Nudging a three-helix minibinder on an anti-sigma factor antagonist

The target is an anti-sigma factor antagonist from Saccharopolyspora, or possibly one domain of it. Proteins of this family help control bacterial transcription by binding anti-sigma factors.

Target sequence: MSFIPAPRTERGTDDHAPGALRLRTTSPAPGVVVLETAGILDMNSATNFADAVRAHLSAATATAVLDLSGLSFLSTHGAVVLLEAAHRALMRGVHLVLLSQNRVVDRLLEMLDVADRFTYATTVEEAVGPAGATVLR

The binder is an 85-residue minibinder made of three helices joined by short loops.

Starting binder sequence: MEFEFTEEQKEELVEAMLKLLKPNSEKILKKLDSEEVKEEYDFMVDRIKEAIRNSKGPERAWRYFFNDPADREYVKAIVRKIKSR

Folding the sequences together gives this model.
């Protein structure tokens, strides 16, 4: 049970808007990290996204899953940091997979003709690779 | 009335779009300070050019790049100007 935070205009505190892009990291298995996204990945949120991805492209990570299903918009700047993430993952030997059941994302990547730069899955289980049936024990 | 953008008109649209993107890109490049981000930005400029050049409807294709209302109105005005010639 969590509480609802007070409106930000009430205090004039740090005005980092929580609704622009929300990120959540989970690790469902050893060597697997999932970065869930919601909201807008654009110029205002691209660097926070890039920092989060970079933090998880470590030697201990075998598979990094970027869940883009919750995005309502992906800008060109968002696409740049996704391409950089794919390049960095390749250099680090990390298997990077996009979860994208999201036409807003798919159409931008297709229009820019960069969709083939990424590996896709529809579920985290599929993204972990051919071992998706490992739970058949 | 069938209007086809010439290559010069597509370049005019691309220039307008890049003018809106450039200040935002400089902010990202400064914060990330990465050769890879710079290289990906330069690559993305080429991808934007190709997207407009190869678009079946360049007067609509630009809308996938911008969500800010002011940016969208600016590009709409450029498109109208191009089509009125």
């Amino acid at each position: 049970m969590s509480f609802i935070p007070a409106p930000r205009t009430e205090r004039g505190t740090d005005d980092h808007a929580p609704g622009a892009l929300r990120l959540r990291t989970t690790s469902p298995a050893p060597g697997v990290v999932v970065l869930e996204t919601a909201g807008i990945l654009d110029m205002n949120s691209a660097t926070n996204f890039a920092d989060a991805v970079r933090a998880h492209l470590s030697a201990a990570t075998a598979t990094a899953v970027l869940d883009l299903s919750g995005l309502s918009f992906l800008s060109t700047h968002g696409a740049v940091v996704l391409l950089e993430a794919a390049h960095r993952a390749l250099m680090r030997g990390v298997h990077l997979v996009l979860l994208s059941q999201n036409r807003v994302v798919d159409r931008l990547l297709e229009m820019l003709d960069v969709a083939d730069r990424f590996t896709y899955a529809t579920t985290v289980e599929e993204a972990v690779g051919p071992a998706g049936a490992t739970v058949l024990r | 009335m069938e209007f086809e953008f010439t290559e010069e008109q597509k370049e005019e649209l691309v220039e307008a779009m890049l003018k809106l993107l450039k200040p935002n890109s400089e902010k990202i490049l400064k914060k990330l300070d990465s050769e890879e981000v710079k290289e990906e930005y330069d690559f993305m400029v080429d991808r934007i050019k190709e997207a407009i050049r190869n678009s079946k409807g360049p007067e609509r294709a630009w809308r996938y790049f911008f969500n800010d209302p002011a940016d969208r109105e600016y590009v709409k005005a450029i498109v109208r100007k191009i089509k009125s010639r």

Every structure and every verdict on binding here comes from computer prediction; nothing was measured in a laboratory.

The site on the target is largely helical. Its greasy side chains include the target's A79, V80, V81, L83, L108, M111 and L112, with M43 and F73 in nearby loops. Charged and polar groups are mixed in: E84, H77, H87, R107, D113 and R117. In the starting model, binder helix 1 lay along M43, T47 and H77, helix 2 crossed the middle of the site, and helix 3 reached R107, L108 and M111. Binder R47 paired with the target's D113 in a salt bridge. Each variant below carried one substitution and was compared with the reference, meaning the best design so far.

The first variant was R60E, in binder helix 3. It was predicted to bind far more weakly, and the reference stayed as it was. R60 had no steady contact with the target, and the model with E60 gave no trustworthy docked arrangement. The swap reverses a charge, but the contacts do not explain so large a loss.

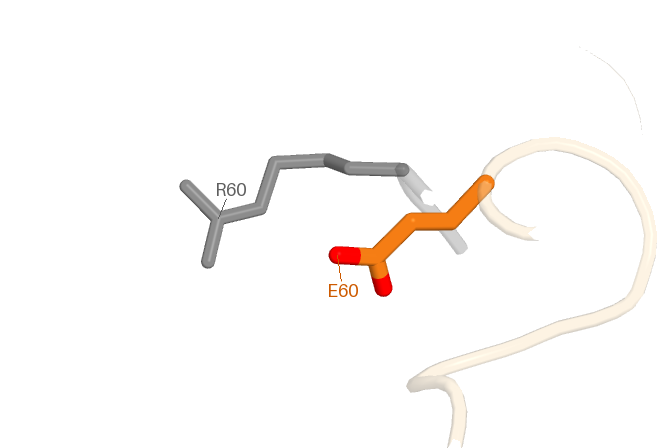
Close-up of R60E, with the old side chain in gray and the new one in orange; no target residue is close enough to be drawn in blue. These views use one predicted model apiece and draw its polar contacts as dashes; the text goes by what most predictions agree on, which may be fewer bonds.

Next came L32P, in helix 1. This substitution was expected to reduce affinity greatly, so L32 was kept. The leucine had rested on the target's T47 and A50, and with P32 no reliable pose emerged. Proline fits poorly inside a helix, which may be the reason.

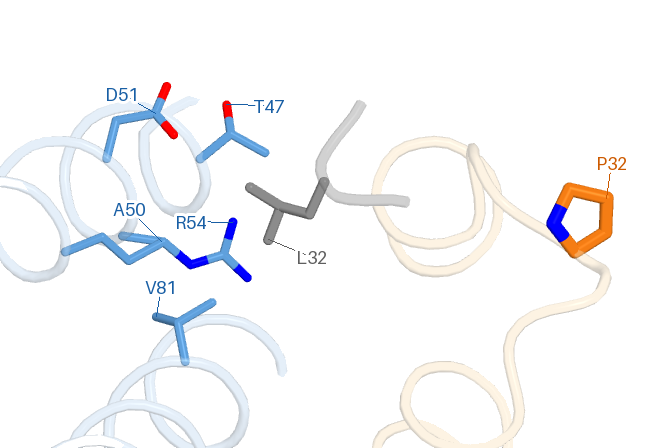
Close-up of L32P, the variant laid onto the earlier design's pose, with target residues T47, A50, D51, R54 and V81.

N67E changed the loop after helix 3. Predicted binding was about the same, and the substitution was not carried forward. N67 had touched the target's F73. E67 instead met M43 and S75, with hydrogen bonds to S75, H77 and the backbone of M43, but it also sat near D42, another negative charge. Elsewhere, binder I28 and K31 lost their contact with T47. The gains and losses may roughly have cancelled.

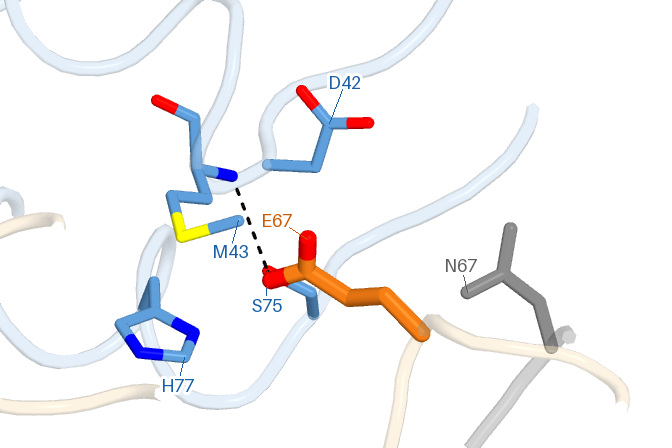
Close-up of N67E, the old binder laid onto the new pose, with target residues D42, M43, S75 and H77.

I28L, in helix 1, was also predicted to bind about as tightly as the reference, which kept its isoleucine. I28 had lain against the target's M43, T47 and H77; L28 kept M43 and H77 and exchanged T47 for A46 and V81. One greasy side chain replaced another of the same size, which plausibly explains the small effect.

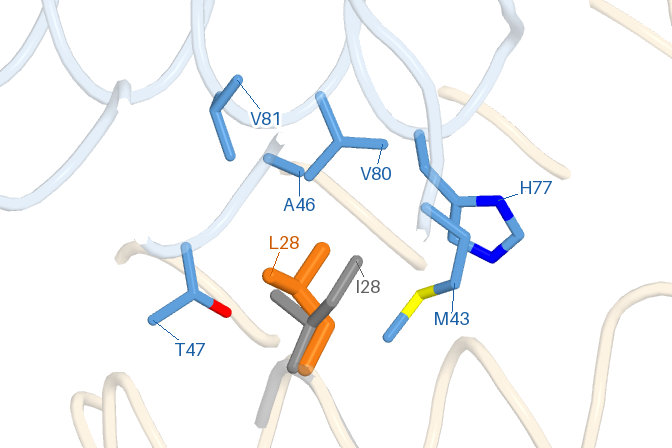
Close-up of I28L, the old binder laid onto the new pose, with target residues M43, A46, T47, H77, V80 and V81.

S25P, near the start of helix 1, was predicted to bind far more weakly and was dropped. S25 had hydrogen-bonded to the target's H77. Proline's side chain cannot make such a bond, and the model settled on no dependable pose. Losing that polar contact may have contributed.

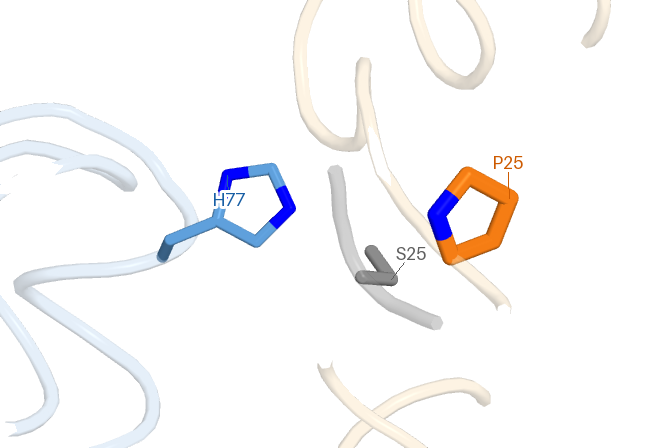
Close-up of S25P, the variant laid onto the earlier design's pose, with target residue H77.

I28F returned to position 28 with an aromatic ring. It was predicted to bind more tightly, and F28 became part of the reference. Where I28 had touched M43, T47 and H77, F28 lay against the target's A46, H77, V80 and V81. The larger, aromatic side chain probably suits this mostly greasy patch by covering more of it.

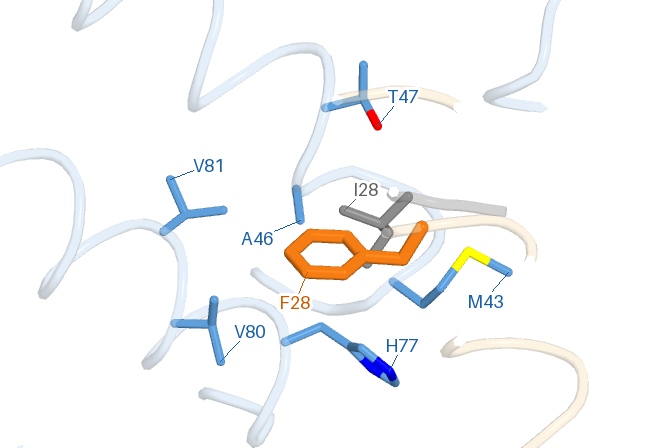
Close-up of I28F, with target residues M43, A46, T47, H77, V80 and V81.

N67P put proline in the loop. The variant was expected to bind far more weakly, and N67 stayed. The asparagine's contact with the target's F73 had no reliable counterpart, because no convincing pose was found. Proline's rigidity may not suit this loop.

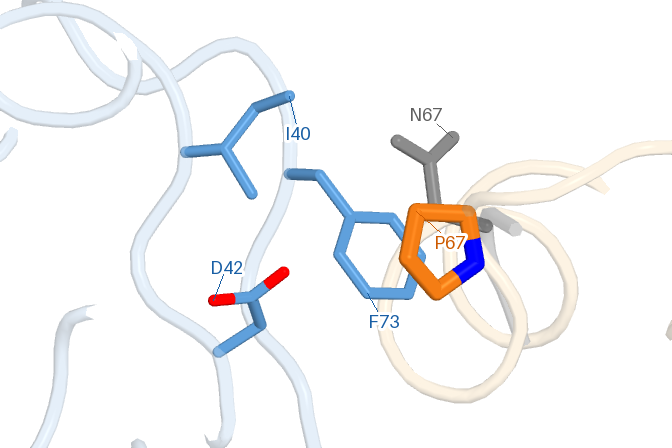
Close-up of N67P, the variant laid onto the earlier design's pose, with target residues I40, D42 and F73.

Y64D, in helix 3, was predicted to reduce affinity greatly, and the reference was unchanged. Y64 had lain across the target's R107 and M111. D64 is much smaller and has no aromatic ring, so it could not replace that coverage, and the predicted pose was no longer dependable. An acid near R107 might look attractive on paper, but charge alone evidently did not make up for the loss in the model.

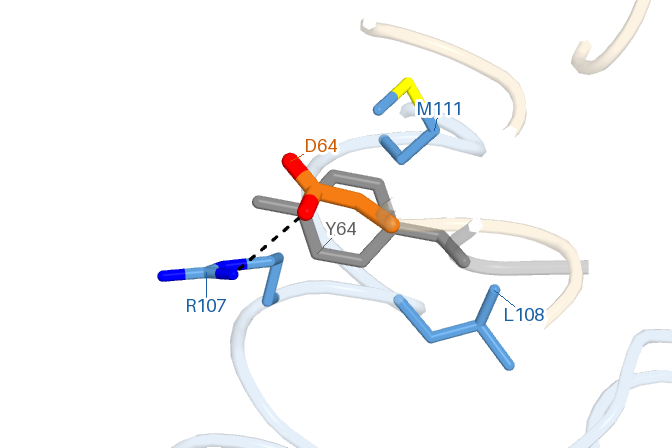
Close-up of Y64D, with target residues R107, L108 and M111.

N67T was a milder change in the loop, one small polar side chain for another. Even so, it was predicted to bind far more weakly, and asparagine was retained. T67 still touched the target's F73, just as N67 had, so the listed contacts do not account for the drop.

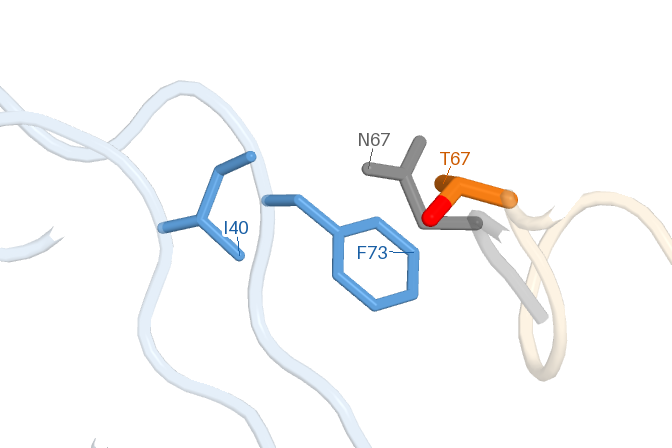
Close-up of N67T, with target residues I40 and F73.

A51V enlarged a small side chain in helix 2. Predicted affinity barely moved, and A51 was kept. Both alanine and valine rested on the target's M111. Around them, binder Y64 gained a hydrogen bond to R107, while K27 lost M43 and F43 lost L83. A little extra greasy bulk seems to be tolerated here without a clear benefit.

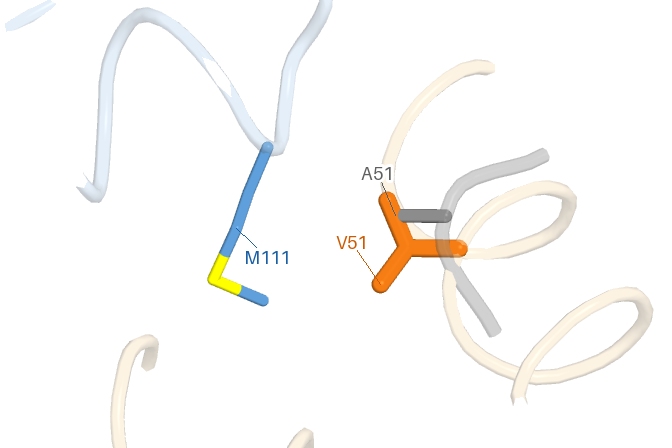
Close-up of A51V, with target residue M111.

K31L replaced a charged side chain in helix 1 with a greasy one. The variant was predicted to bind far more weakly, so K31 remained. The lysine had touched the target's T47; with leucine, no pose could be trusted. Loss of the positive charge may matter, though that single contact is thin evidence.

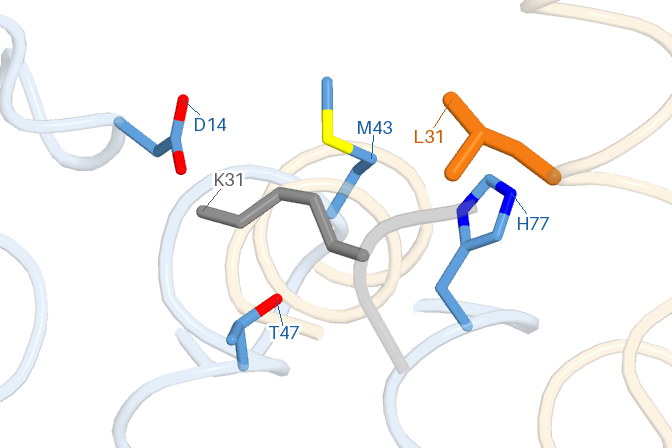
Close-up of K31L, the variant laid onto the earlier design's pose, with target residues D14, M43, T47 and H77.

N67L tested a greasy side chain in the loop. It was expected to reduce affinity greatly and was set aside. L67 actually touched more of the target than N67 did, reaching I40 and D42 as well as F73, while binder K27 lost its contact with M43. Placing a greasy side chain beside the charged D42 may be unfavorable, but the contacts alone would not have foretold such a large fall.

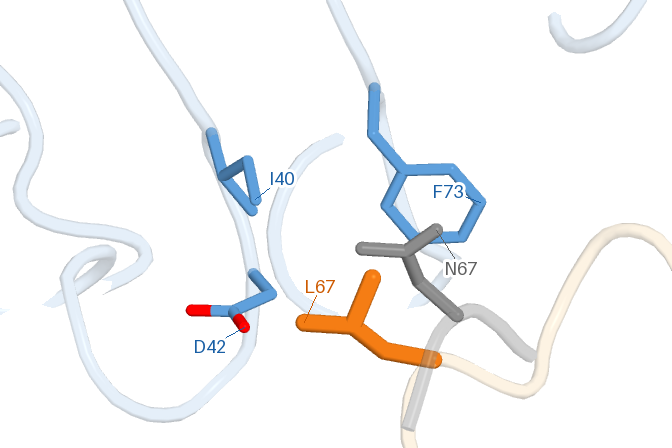
Close-up of N67L, with target residues I40, D42 and F73.

E40H, in helix 2, was predicted to bind about as tightly as the reference, and E40 was kept. The glutamate had touched the target's L83 and E84 and formed a salt bridge with R117. H40 kept the first two contacts but lost the salt bridge, while binder F43 picked up contact with R117. That bridge therefore seems dispensable in the model, at least when a polar side chain takes over.

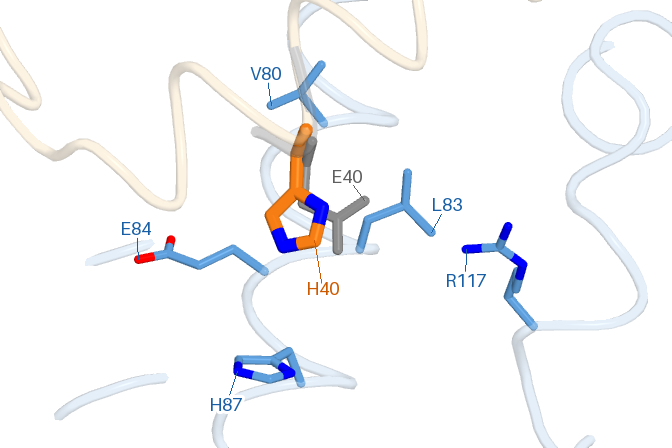
Close-up of E40H, with target residues V80, L83, E84, H87 and R117.

E40L took the same position to a greasy side chain. This time the variant was predicted to bind far more weakly, and glutamate stayed again. Leucine also gives up the salt bridge with the target's R117, but unlike histidine it is not polar, and no dependable pose came out. Set beside E40H, this suggests that polarity counts for more here than the salt bridge itself.

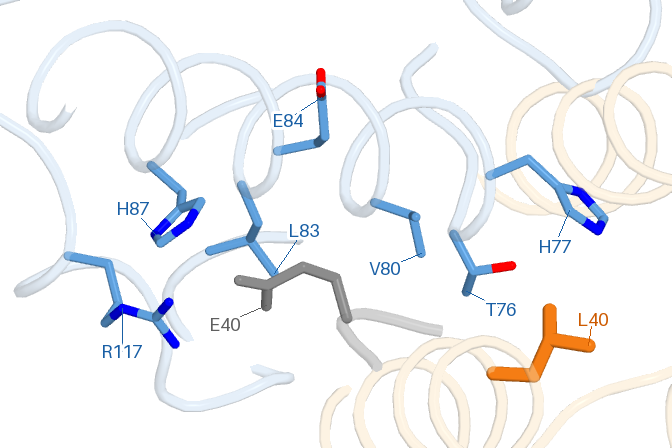
Close-up of E40L, the variant laid onto the earlier design's pose, with target residues T76, H77, V80, L83, E84, H87 and R117.

M44I, in the middle of helix 2, was predicted to bind more tightly, and I44 joined F28 in the reference. M44 had rested on the target's A79, V80 and L112; I44 kept V80, gave up the other two and added L83. The number of contacts did not grow, so they do not explain the gain. Isoleucine does keep the position greasy, and it is less flexible than methionine, which may help.

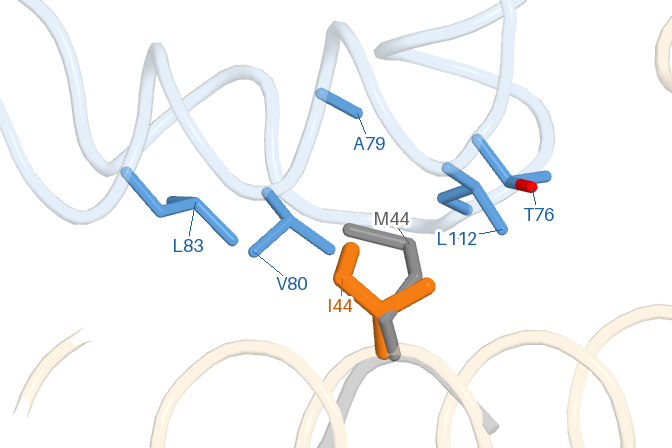
Close-up of M44I, with target residues T76, A79, V80, L83 and L112.

N24G, at the start of helix 1, was expected to bind far more weakly and was rejected. N24 had touched the target's M43. Glycine has no side chain with which to do so and makes the backbone more flexible, and the model found no reliable pose.

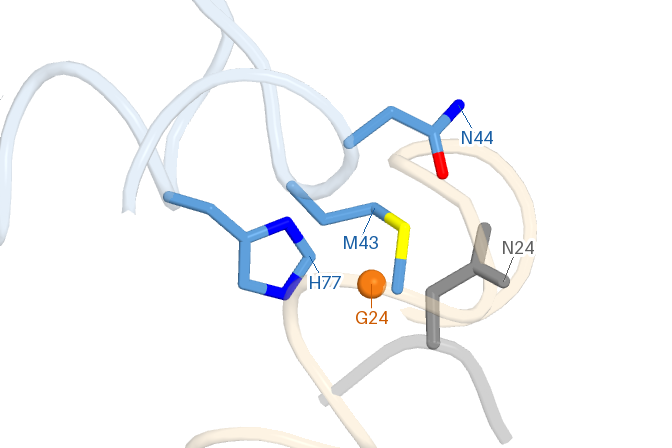
Close-up of N24G, the variant laid onto the earlier design's pose, with target residues M43, N44 and H77.

R60E was then tried again, now on the reference carrying F28 and I44. Once more it was predicted to bind far more weakly, and R60 stayed. As before, the arginine had no steady contact with the target, and E60 left no trustworthy pose. The effect persisted in the changed background, but its cause remains unclear from the contacts.

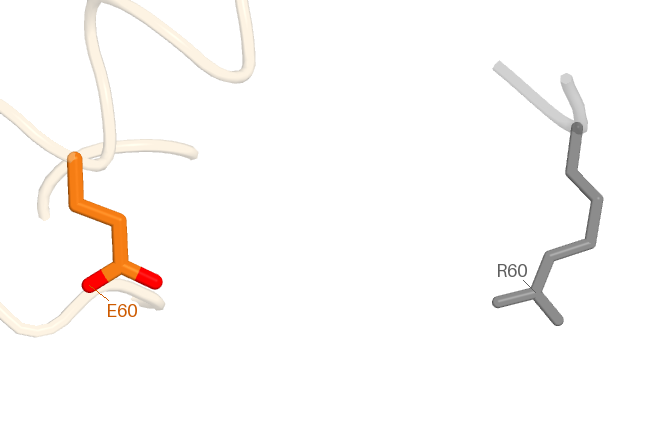
Close-up of R60E, the variant laid onto the earlier design's pose; no target residue is close enough to be drawn.

The overall best design is therefore the starting binder with I28F/M44I. It is predicted to bind far more tightly than the start, and its modelled interface is a confident one.

Final binder sequence: MEFEFTEEQKEELVEAMLKLLKPNSEKFLKKLDSEEVKEEYDFIVDRIKEAIRNSKGPERAWRYFFNDPADREYVKAIVRKIKSR

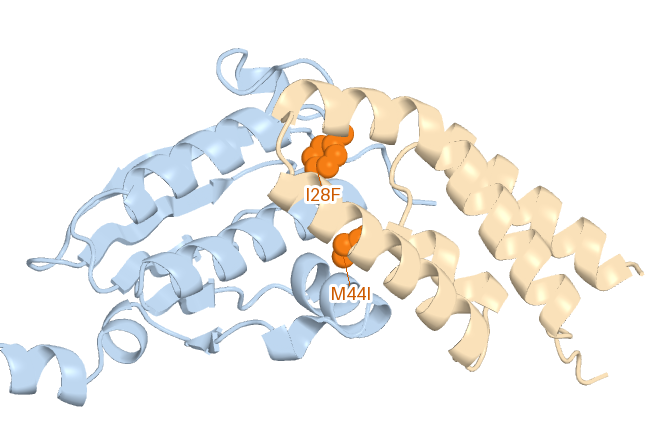
The whole final complex, with the target in pale blue, the binder in pale orange and the side chains that differ from the start as orange spheres.

What does this target want from a binder? The predictions favor a large aromatic side chain at position 28, against the target's A46, H77, V80 and V81; leucine there did no better than isoleucine. At 44 they favor isoleucine over methionine, against V80 and L83. Position 64 should keep its tyrosine over R107 and M111 rather than take an aspartate, and position 51 accepts alanine or valine beside M111. Position 40 should stay polar near E84 and R117: histidine was tolerated, leucine was not.

In helix 1, the predictions favor keeping N24, S25, K31 and L32, and avoiding proline at 25 or 32, glycine at 24 and leucine at 31. In the loop, N67 is hard to replace. Glutamate held level, while proline, threonine and leucine all fell far behind, and no single property explains that pattern. R60 is best left alone too, despite touching nothing steadily. Other contacts, such as R47 with D113 and F65 with L108, M111 and L112, look important in the model but were never tested by substitution.